# Antibody replacements against a Bacillus 3-oxoacyl-ACP synthase

The target was 3-oxoacyl-ACP synthase from the Bacillus cereus group, possibly just one domain.

Target sequence: MGINELIEEQTKIKRPILTPEEQEIIEKKIIDSYTSESEILLTYFEDGRLLTCYMTVVNMNSLKRSITCTDPYHNKIKINFKDIIHIQ

Starting antibody Fv, with heavy (HC) and light (LC) chains each numbered sequentially: VH: QVQLVESGGGVVQPGRSLRLSCAASGFSSNDIHMHWVRQAPGKGLEWVAVIFLLSGVISYIESVKGRFTISRDNSKNTLYLQMNSLRVEDTAVYYCALLGVPKRGLKDNWGQGTLVTVSS VL: DVVMTQSPLSLAVTLGQPASISCRSTQSLVDSNGNTYLNWFQQRPGQSPRRLIYKVSNRDSGVPDRFSGSESGTDFTLKISRVEAEDVGLYYCMQSLKTPYTFGQGTKVEIK

Computed backbone of the complex, before any changes:
Amino acid sequence: MGINELIEEQTKIKRPILTPEEQEIIEKKIIDSYTSESEILLTYFEDGRLLTCYMTVVNMNSLKRSITCTDPYHNKIKINFKDIIHIQ
Amino acid sequence: QVQLVESGGGVVQPGRSLRLSCAASGFSSNDIHMHWVRQAPGKGLEWVAVIFLLSGVISYIESVKGRFTISRDNSKNTLYLQMNSLRVEDTAVYYCALLGVPKRGLKDNWGQGTLVTVSS
Amino acid sequence: DVVMTQSPLSLAVTLGQPASISCRSTQSLVDSNGNTYLNWFQQRPGQSPRRLIYKVSNRDSGVPDRFSGSESGTDFTLKISRVEAEDVGLYYCMQSLKTPYTFGQGTKVEIK
Repeated sequence: MGINELIEEQTKIKRPILTPEEQEIIEKKIIDSYTSESEILLTYFEDGRLLTCYMTVVNMNSLKRSITCTDPYHNKIKINFKDIIHIQ
Repeated sequence: QVQLVESGGGVVQPGRSLRLSCAASGFSSNDIHMHWVRQAPGKGLEWVAVIFLLSGVISYIESVKGRFTISRDNSKNTLYLQMNSLRVEDTAVYYCALLGVPKRGLKDNWGQGTLVTVSS
Repeated sequence: DVVMTQSPLSLAVTLGQPASISCRSTQSLVDSNGNTYLNWFQQRPGQSPRRLIYKVSNRDSGVPDRFSGSESGTDFTLKISRVEAEDVGLYYCMQSLKTPYTFGQGTKVEIK
């Protein structure tokens, strides 16, 4: 294991655990973004890190419990609901 | 057009159980938060329960916690309300309803209701 | 729980005249993004409820423009600019900011 890989592993976090109340707030904001086509500032967990980006929700999949967003660069990003930590 | 049809109501004695169903048709499923709302005879509307589809979070009014269980079968597009330990004060018409903020061109929708009468 | 209080509980109106229904919340209905989660429902005699207005002032699809909603702090108002015979029924406000969602007691509108 190289020194860079060791540093990266030392800085990774576990997925934060959210309360049911926090999850309800997040889901409401996701639905509002989807229905109003409005941009939100979304923080999500990916590979041991938290990432924050402006997103617009363009699809929801309640069976898989995931959303599809577009970022400001028009990339489509699929995010599992359990990985969404905060919406400003 | 979205259609909601409730079923499973009836007359039962206190302490017994009923299971209500709400079948939804005419939509594909991604946007729909179905709620249970009830109305006692001659009284106002009372929100009862919801299941949030992305999170799986469930919420009830306090008076039914521990007695009622909401669930959903996504493969059948059906919402259920299992009502145990029924009390006289649970007597009402039970509606299933779409109460979320509408996407453009969609509107709120309610079923016709199913009557639950709890009496000795 | 958020308590919603309507007034009046009963309202008799002459056809073609305006009507106004008030609803007060015990708590702010504004979320962190500035959205206000106050809704108005109509229930005509013998029918299921239908939504008239969401987020204070947005008319739902197919709702006539004689219905309008407004707010001042935690006070909310539904106005019918000219009451028609089809407007007879029960009217409810409802907060949908947080569960448990809560309705006002209802206002019965009649033609006198």

All structures and binding outcomes here were computed, not measured.

## Mutant 1

HC G56→Q + HC V57→T was predicted to diminish binding. Glutamine rested against target R65, which glycine had only grazed, while threonine kept valine's contact with target P20. These contacts did not explain the decline. The starting design remained the baseline.

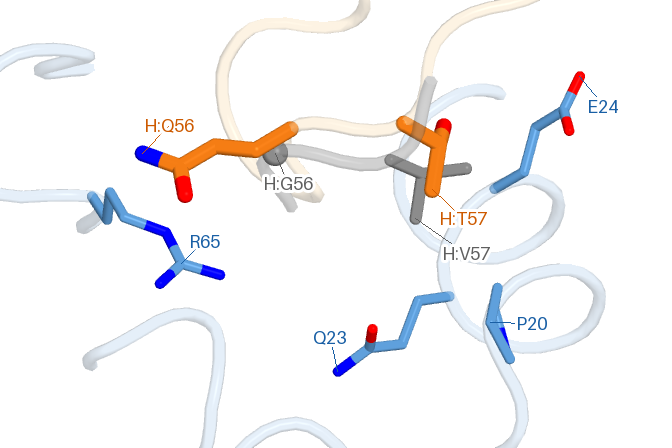
HC G56→Q + HC V57→T near target P20, E24 and R65, with old side chains gray, new ones orange and target residues blue. These views use one predicted model apiece and draw its polar contacts as dashes; the description keeps to bonds found in a majority of the models.

## Mutant 2

HC H33→M + LC Y37→R was predicted to boost binding and became the baseline. Arginine traded tyrosine's packing against target K28 and hydrogen bond to target D32 for a salt bridge with that aspartate. Methionine lost histidine's hydrogen bond to target E27 and most of its packing, while HC S29 gained contacts with target N61 and S62. The gains may have outweighed the losses, though neither replacement was tested alone.

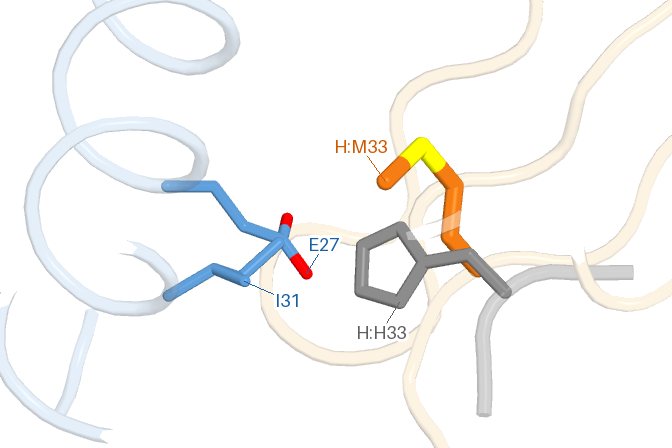
HC H33→M beside target E27 and I31.

## Mutant 3

HC L53→F + LC Y101→L sharply diminished predicted binding. The larger phenylalanine lay against target M60 and S62, but HC S29 lost its hold on target N61 and S62. Leucine, lacking tyrosine's hydroxyl, gave up a hydrogen bond to target K28. Either loss could have mattered.

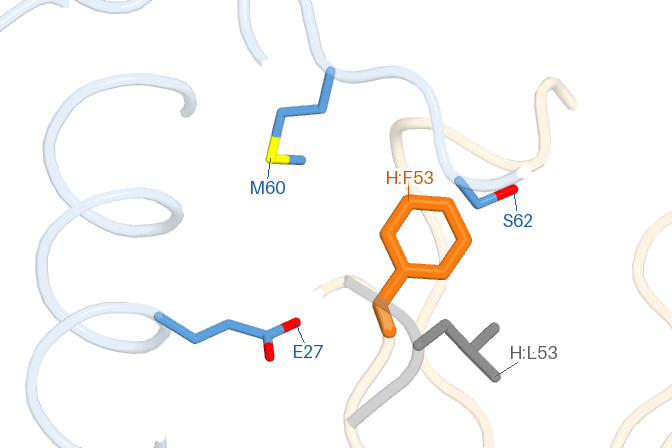
HC L53→F beside target E27, M60 and S62.

## Mutant 4

HC F52→K + HC R104→K boosted predicted binding, and both were carried forward. In CDR-H2, phenylalanine had leaned on target E24, E27 and K28. Lysine kept the E27 contact and formed a salt bridge with E24, plausibly a better match for this acidic patch of helix. The pair advanced even though HC 104 lost its salt bridge to target E37.

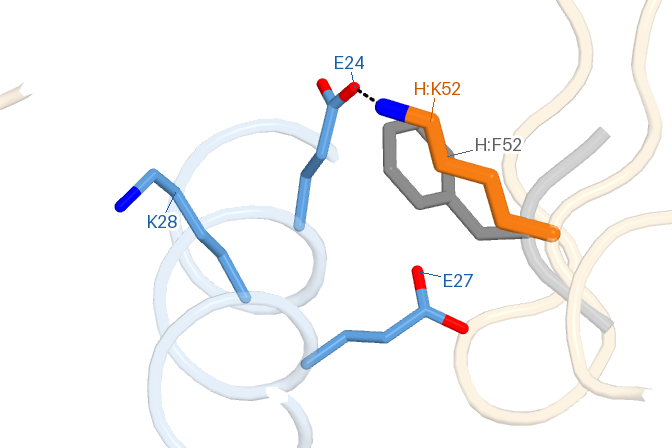
HC F52→K among target E24, E27 and K28.

## Mutant 5

HC S28→N + HC P102→H left predicted binding essentially unchanged, so the baseline stood. Neither residue at HC 28 engaged the target consistently, and histidine only brushed target T35, where proline had packed. Both positions seemed peripheral.

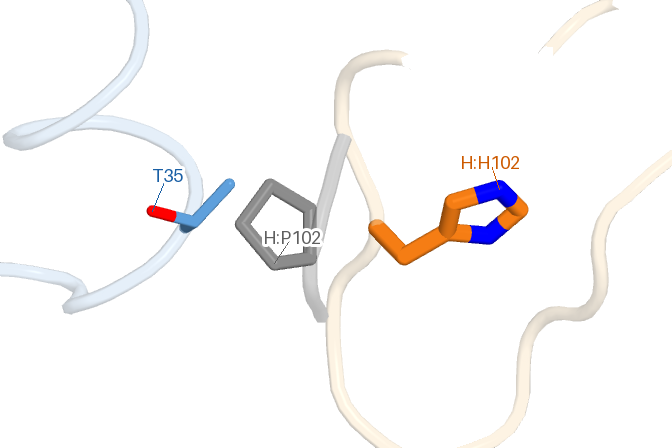
HC P102→H beside target T35.

## Mutant 6

HC I32→N + HC L53→Q + HC L54→I + HC S55→T was predicted to diminish binding greatly. The antibody could not be placed reliably, leaving its new contacts unknown. In the baseline, HC I32 had touched target I31 and M60, HC L53 had met target S62, and HC L54 and S55 had gripped target E27 and F81. Making two greasy side chains polar, or adding branches beside a hydrogen-bonded backbone, may have spoiled that fit.

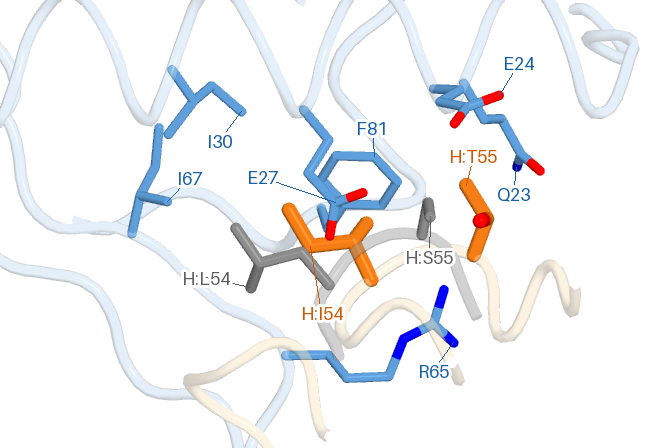
HC L54→I + HC S55→T, overlaid on the baseline pose near target E27, R65 and F81.

## Mutant 7

With HC S29→T + HC S55→E, predicted binding diminished steeply. No dependable complex emerged. HC S29 had hydrogen-bonded to target N59 and M60, and HC S55 to target E27. Glutamate would put a negative charge beside that carboxylate, a plausible but unisolated cause.

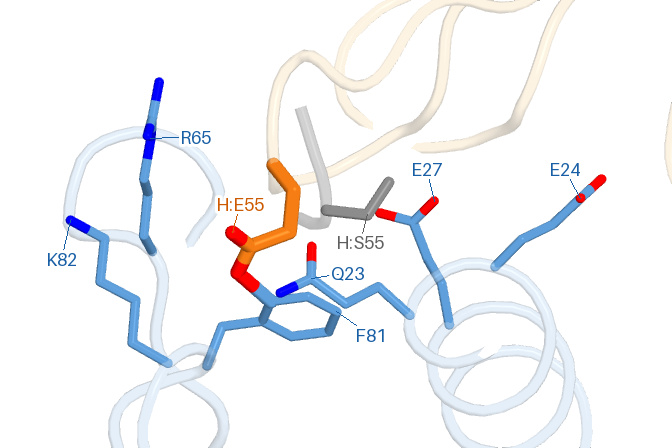
HC S55→E near target E24, E27 and F81.

## Mutant 8

HC S55→N + LC R37→H was predicted to diminish binding severely. The pose was uncertain. Asparagine may have been too large for serine's place beside target E27, and the shorter, mostly neutral histidine was unlikely to preserve arginine's salt bridge with target D32.

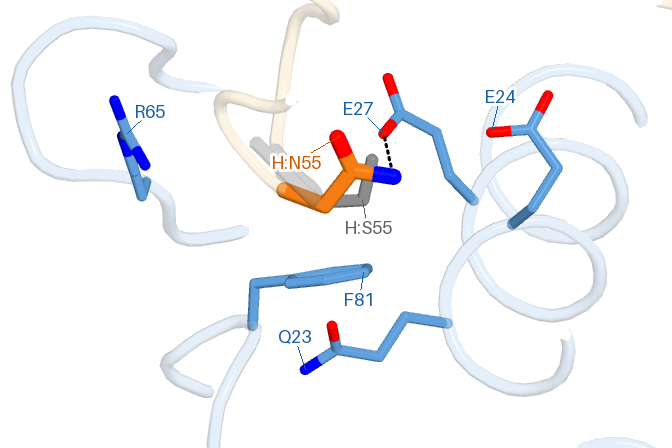
HC S55→N near target Q23, E27 and F81.

## Mutant 9

HC F27→L + HC S55→E + HC P102→N + LC D31→N greatly diminished modelled binding. Without a trustworthy structure, the cause stayed open. Glutamate again risked repelling target E27, and neutralizing LC D31 removed a salt-bridge partner for target K28. Less seemed at stake at HC F27, which had skimmed target S62 and L63, or HC P102, which had rested on target T35.

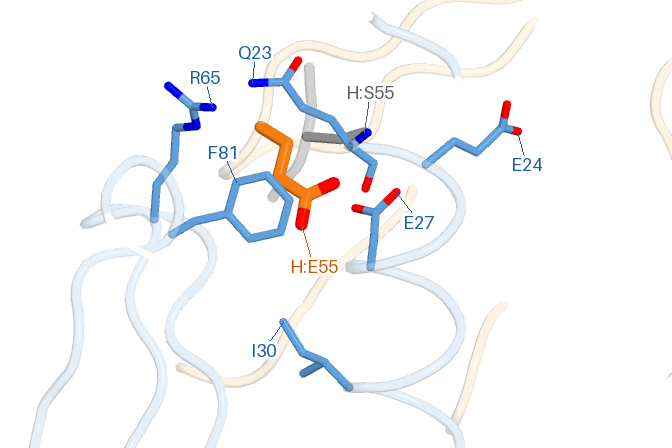
HC S55→E, overlaid on the baseline pose near target E24, E27 and F81.

## Mutant 10

HC D31→Y + HC G56→Q + HC V57→T + LC R37→E was predicted to boost binding, and all four entered the baseline. Tyrosine retained a backbone hydrogen bond to target S62. Glutamine hydrogen-bonded to target R65 and threonine to target E24, using polar groups that glycine and valine lacked. The charge reversal at LC 37 switched its salt bridge from target D32 to K28, leaving a like charge nearby either way.

The same HC 56 and 57 replacements had fared worse in mutant 1, without these hydrogen bonds. Their value may have depended on context, or the accompanying replacements may have supplied the gain.

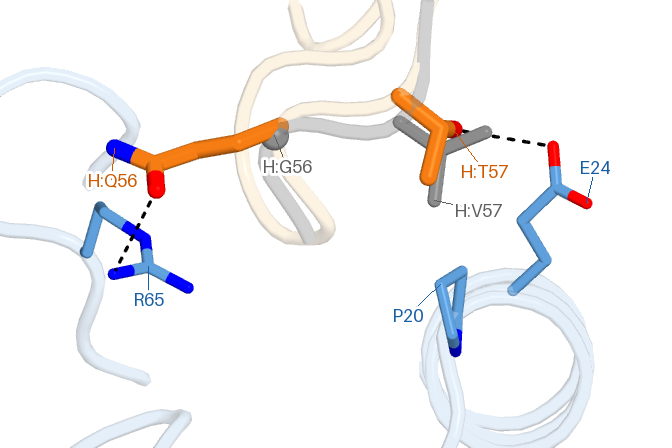
HC G56→Q + HC V57→T near target P20, E24 and R65.

## Mutant 11

HC K52→F + HC Q56→G + HC T57→I + HC I58→K was predicted to diminish binding substantially. Phenylalanine forfeited the salt bridge to target E24, and glycine the hydrogen bond to target R65. Isoleucine exchanged a hydrogen bond to target E24 for packing against P20 and Q23, while HC 58 had no lasting contact before or after. Losing three polar links probably explained the drop.

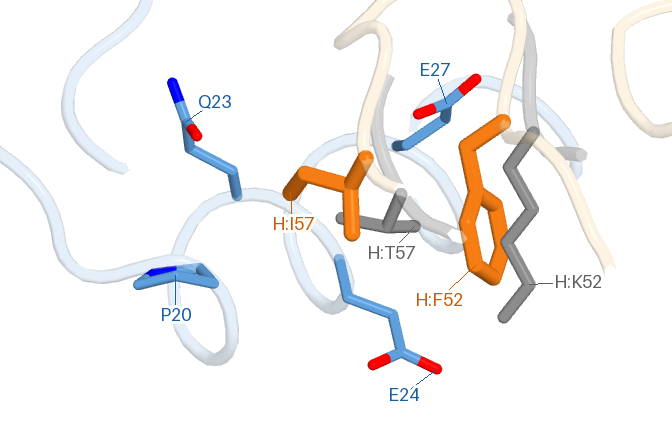
HC K52→F + HC T57→I near target P20, Q23, E24 and E27.

## Mutant 12

After HC S29→L + LC D31→Y, predicted binding was much diminished. Leucine scarcely reached target S62, where serine had made backbone hydrogen bonds, and neighboring HC N30 lost its bonds to target N59 and M60. Tyrosine lay against target K28 but could not replace aspartate's salt bridge. Added bulk appeared a poor substitute for these polar contacts.

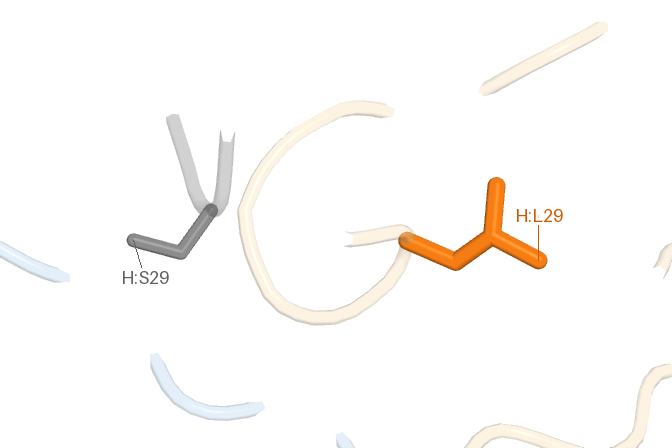
HC S29→L, with the baseline antibody overlaid on the new pose and no target residue near enough to draw.

## Mutant 13

HC T57→L + HC P102→Y was predicted to diminish binding. Leucine spread across target P20, Q23 and E24 but lacked threonine's hydrogen bond, and HC S55 lost packing against target Q23 and E27. Tyrosine, like proline, hardly met target T35, so the CDR-H2 changes seemed the likelier cause.

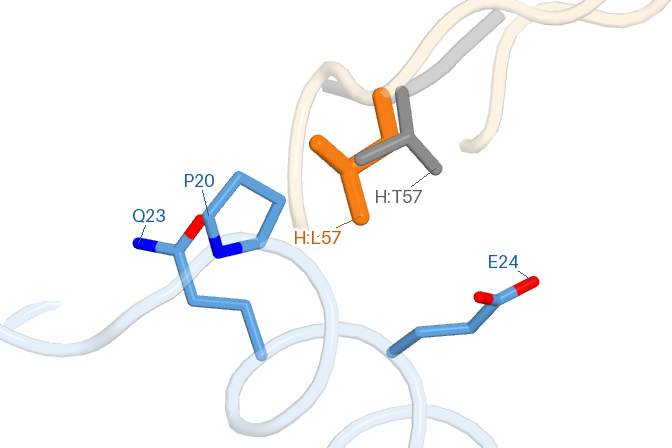
HC T57→L beside target P20, Q23 and E24.

## Mutant 14

HC L53→H + LC N33→Y heavily diminished expected binding. No reliable arrangement was found. Leucine had sat against target S62, and asparagine had hydrogen-bonded to target D32. A rigid ring might have disrupted either contact.

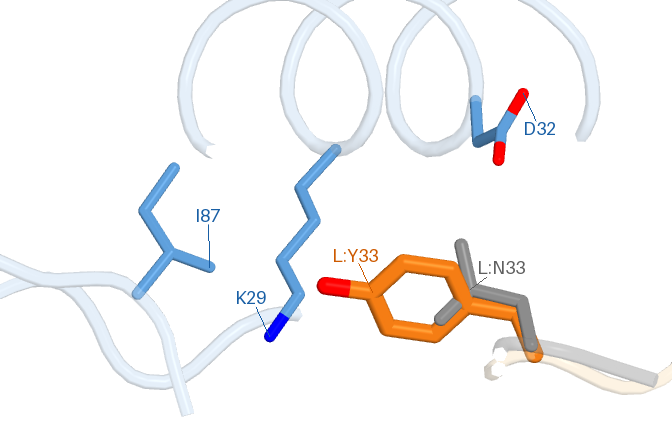
LC N33→Y, overlaid on the baseline pose near target K29, D32 and I87.

## Mutant 15

HC L53→A + HC S55→Q was predicted to diminish binding markedly. Alanine still touched target S62. Glutamine reached the backbone of target P20 and kept the main-chain bond to target E27, but serine's side-chain bond to that glutamate vanished. HC Q56 and T57 also lost their hydrogen bonds, suggesting a disturbance along the loop.

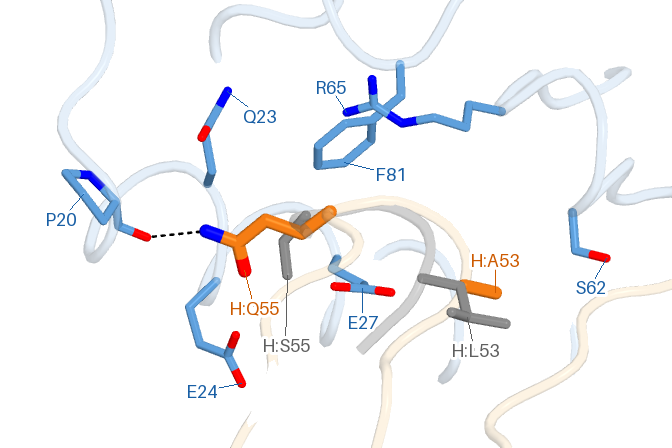
HC L53→A + HC S55→Q near target P20, E27, S62 and F81.

## The best design and what the target favored

Mutant 10 was the best design, with predicted binding far above the start. It carried HC D31→Y + HC H33→M + HC F52→K + HC G56→Q + HC V57→T + HC R104→K + LC Y37→E.

Final sequence: VH: QVQLVESGGGVVQPGRSLRLSCAASGFSSNYIMMHWVRQAPGKGLEWVAVIKLLSQTISYIESVKGRFTISRDNSKNTLYLQMNSLRVEDTAVYYCALLGVPKKGLKDNWGQGTLVTVSS VL: DVVMTQSPLSLAVTLGQPASISCRSTQSLVDSNGNTELNWFQQRPGQSPRRLIYKVSNRDSGVPDRFSGSESGTDFTLKISRVEAEDVGLYYCMQSLKTPYTFGQGTKVEIK

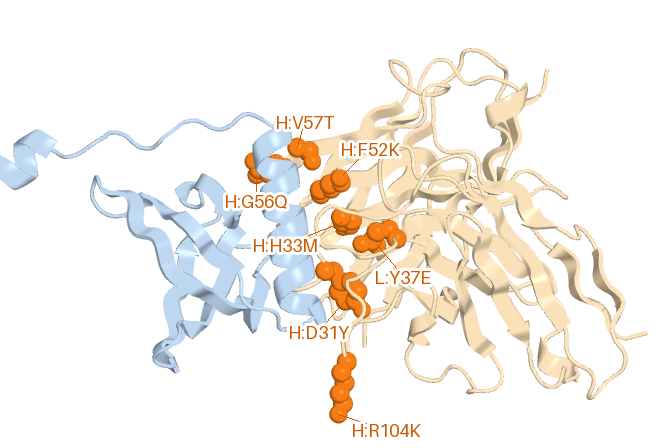
The final complex, with the target pale blue, the antibody pale orange and side chains differing from the start as orange spheres.

The predictions favored an interface centered on CDR-H2: a positive lysine at HC 52 and a hydroxyl at HC 57 for target E24, a glutamine at HC 56 for target R65, and leucine and a small serine at HC 54 and 55 against target E27 and F81. On one flank, small polar HC S29 and N30 held target residues 59 to 62, beside hydrophobic HC I32. On the other, acidic LC D31 and E37 paired with target K28, while LC N33 and K55 met target D32.

The predictions disfavored enlarging HC S55 or S29, replacing HC L53, removing the charge at LC 31, and trading HC T57's hydrogen bond for hydrophobic bulk. Because every mutant combined replacements, each of these single-position preferences remained an inference.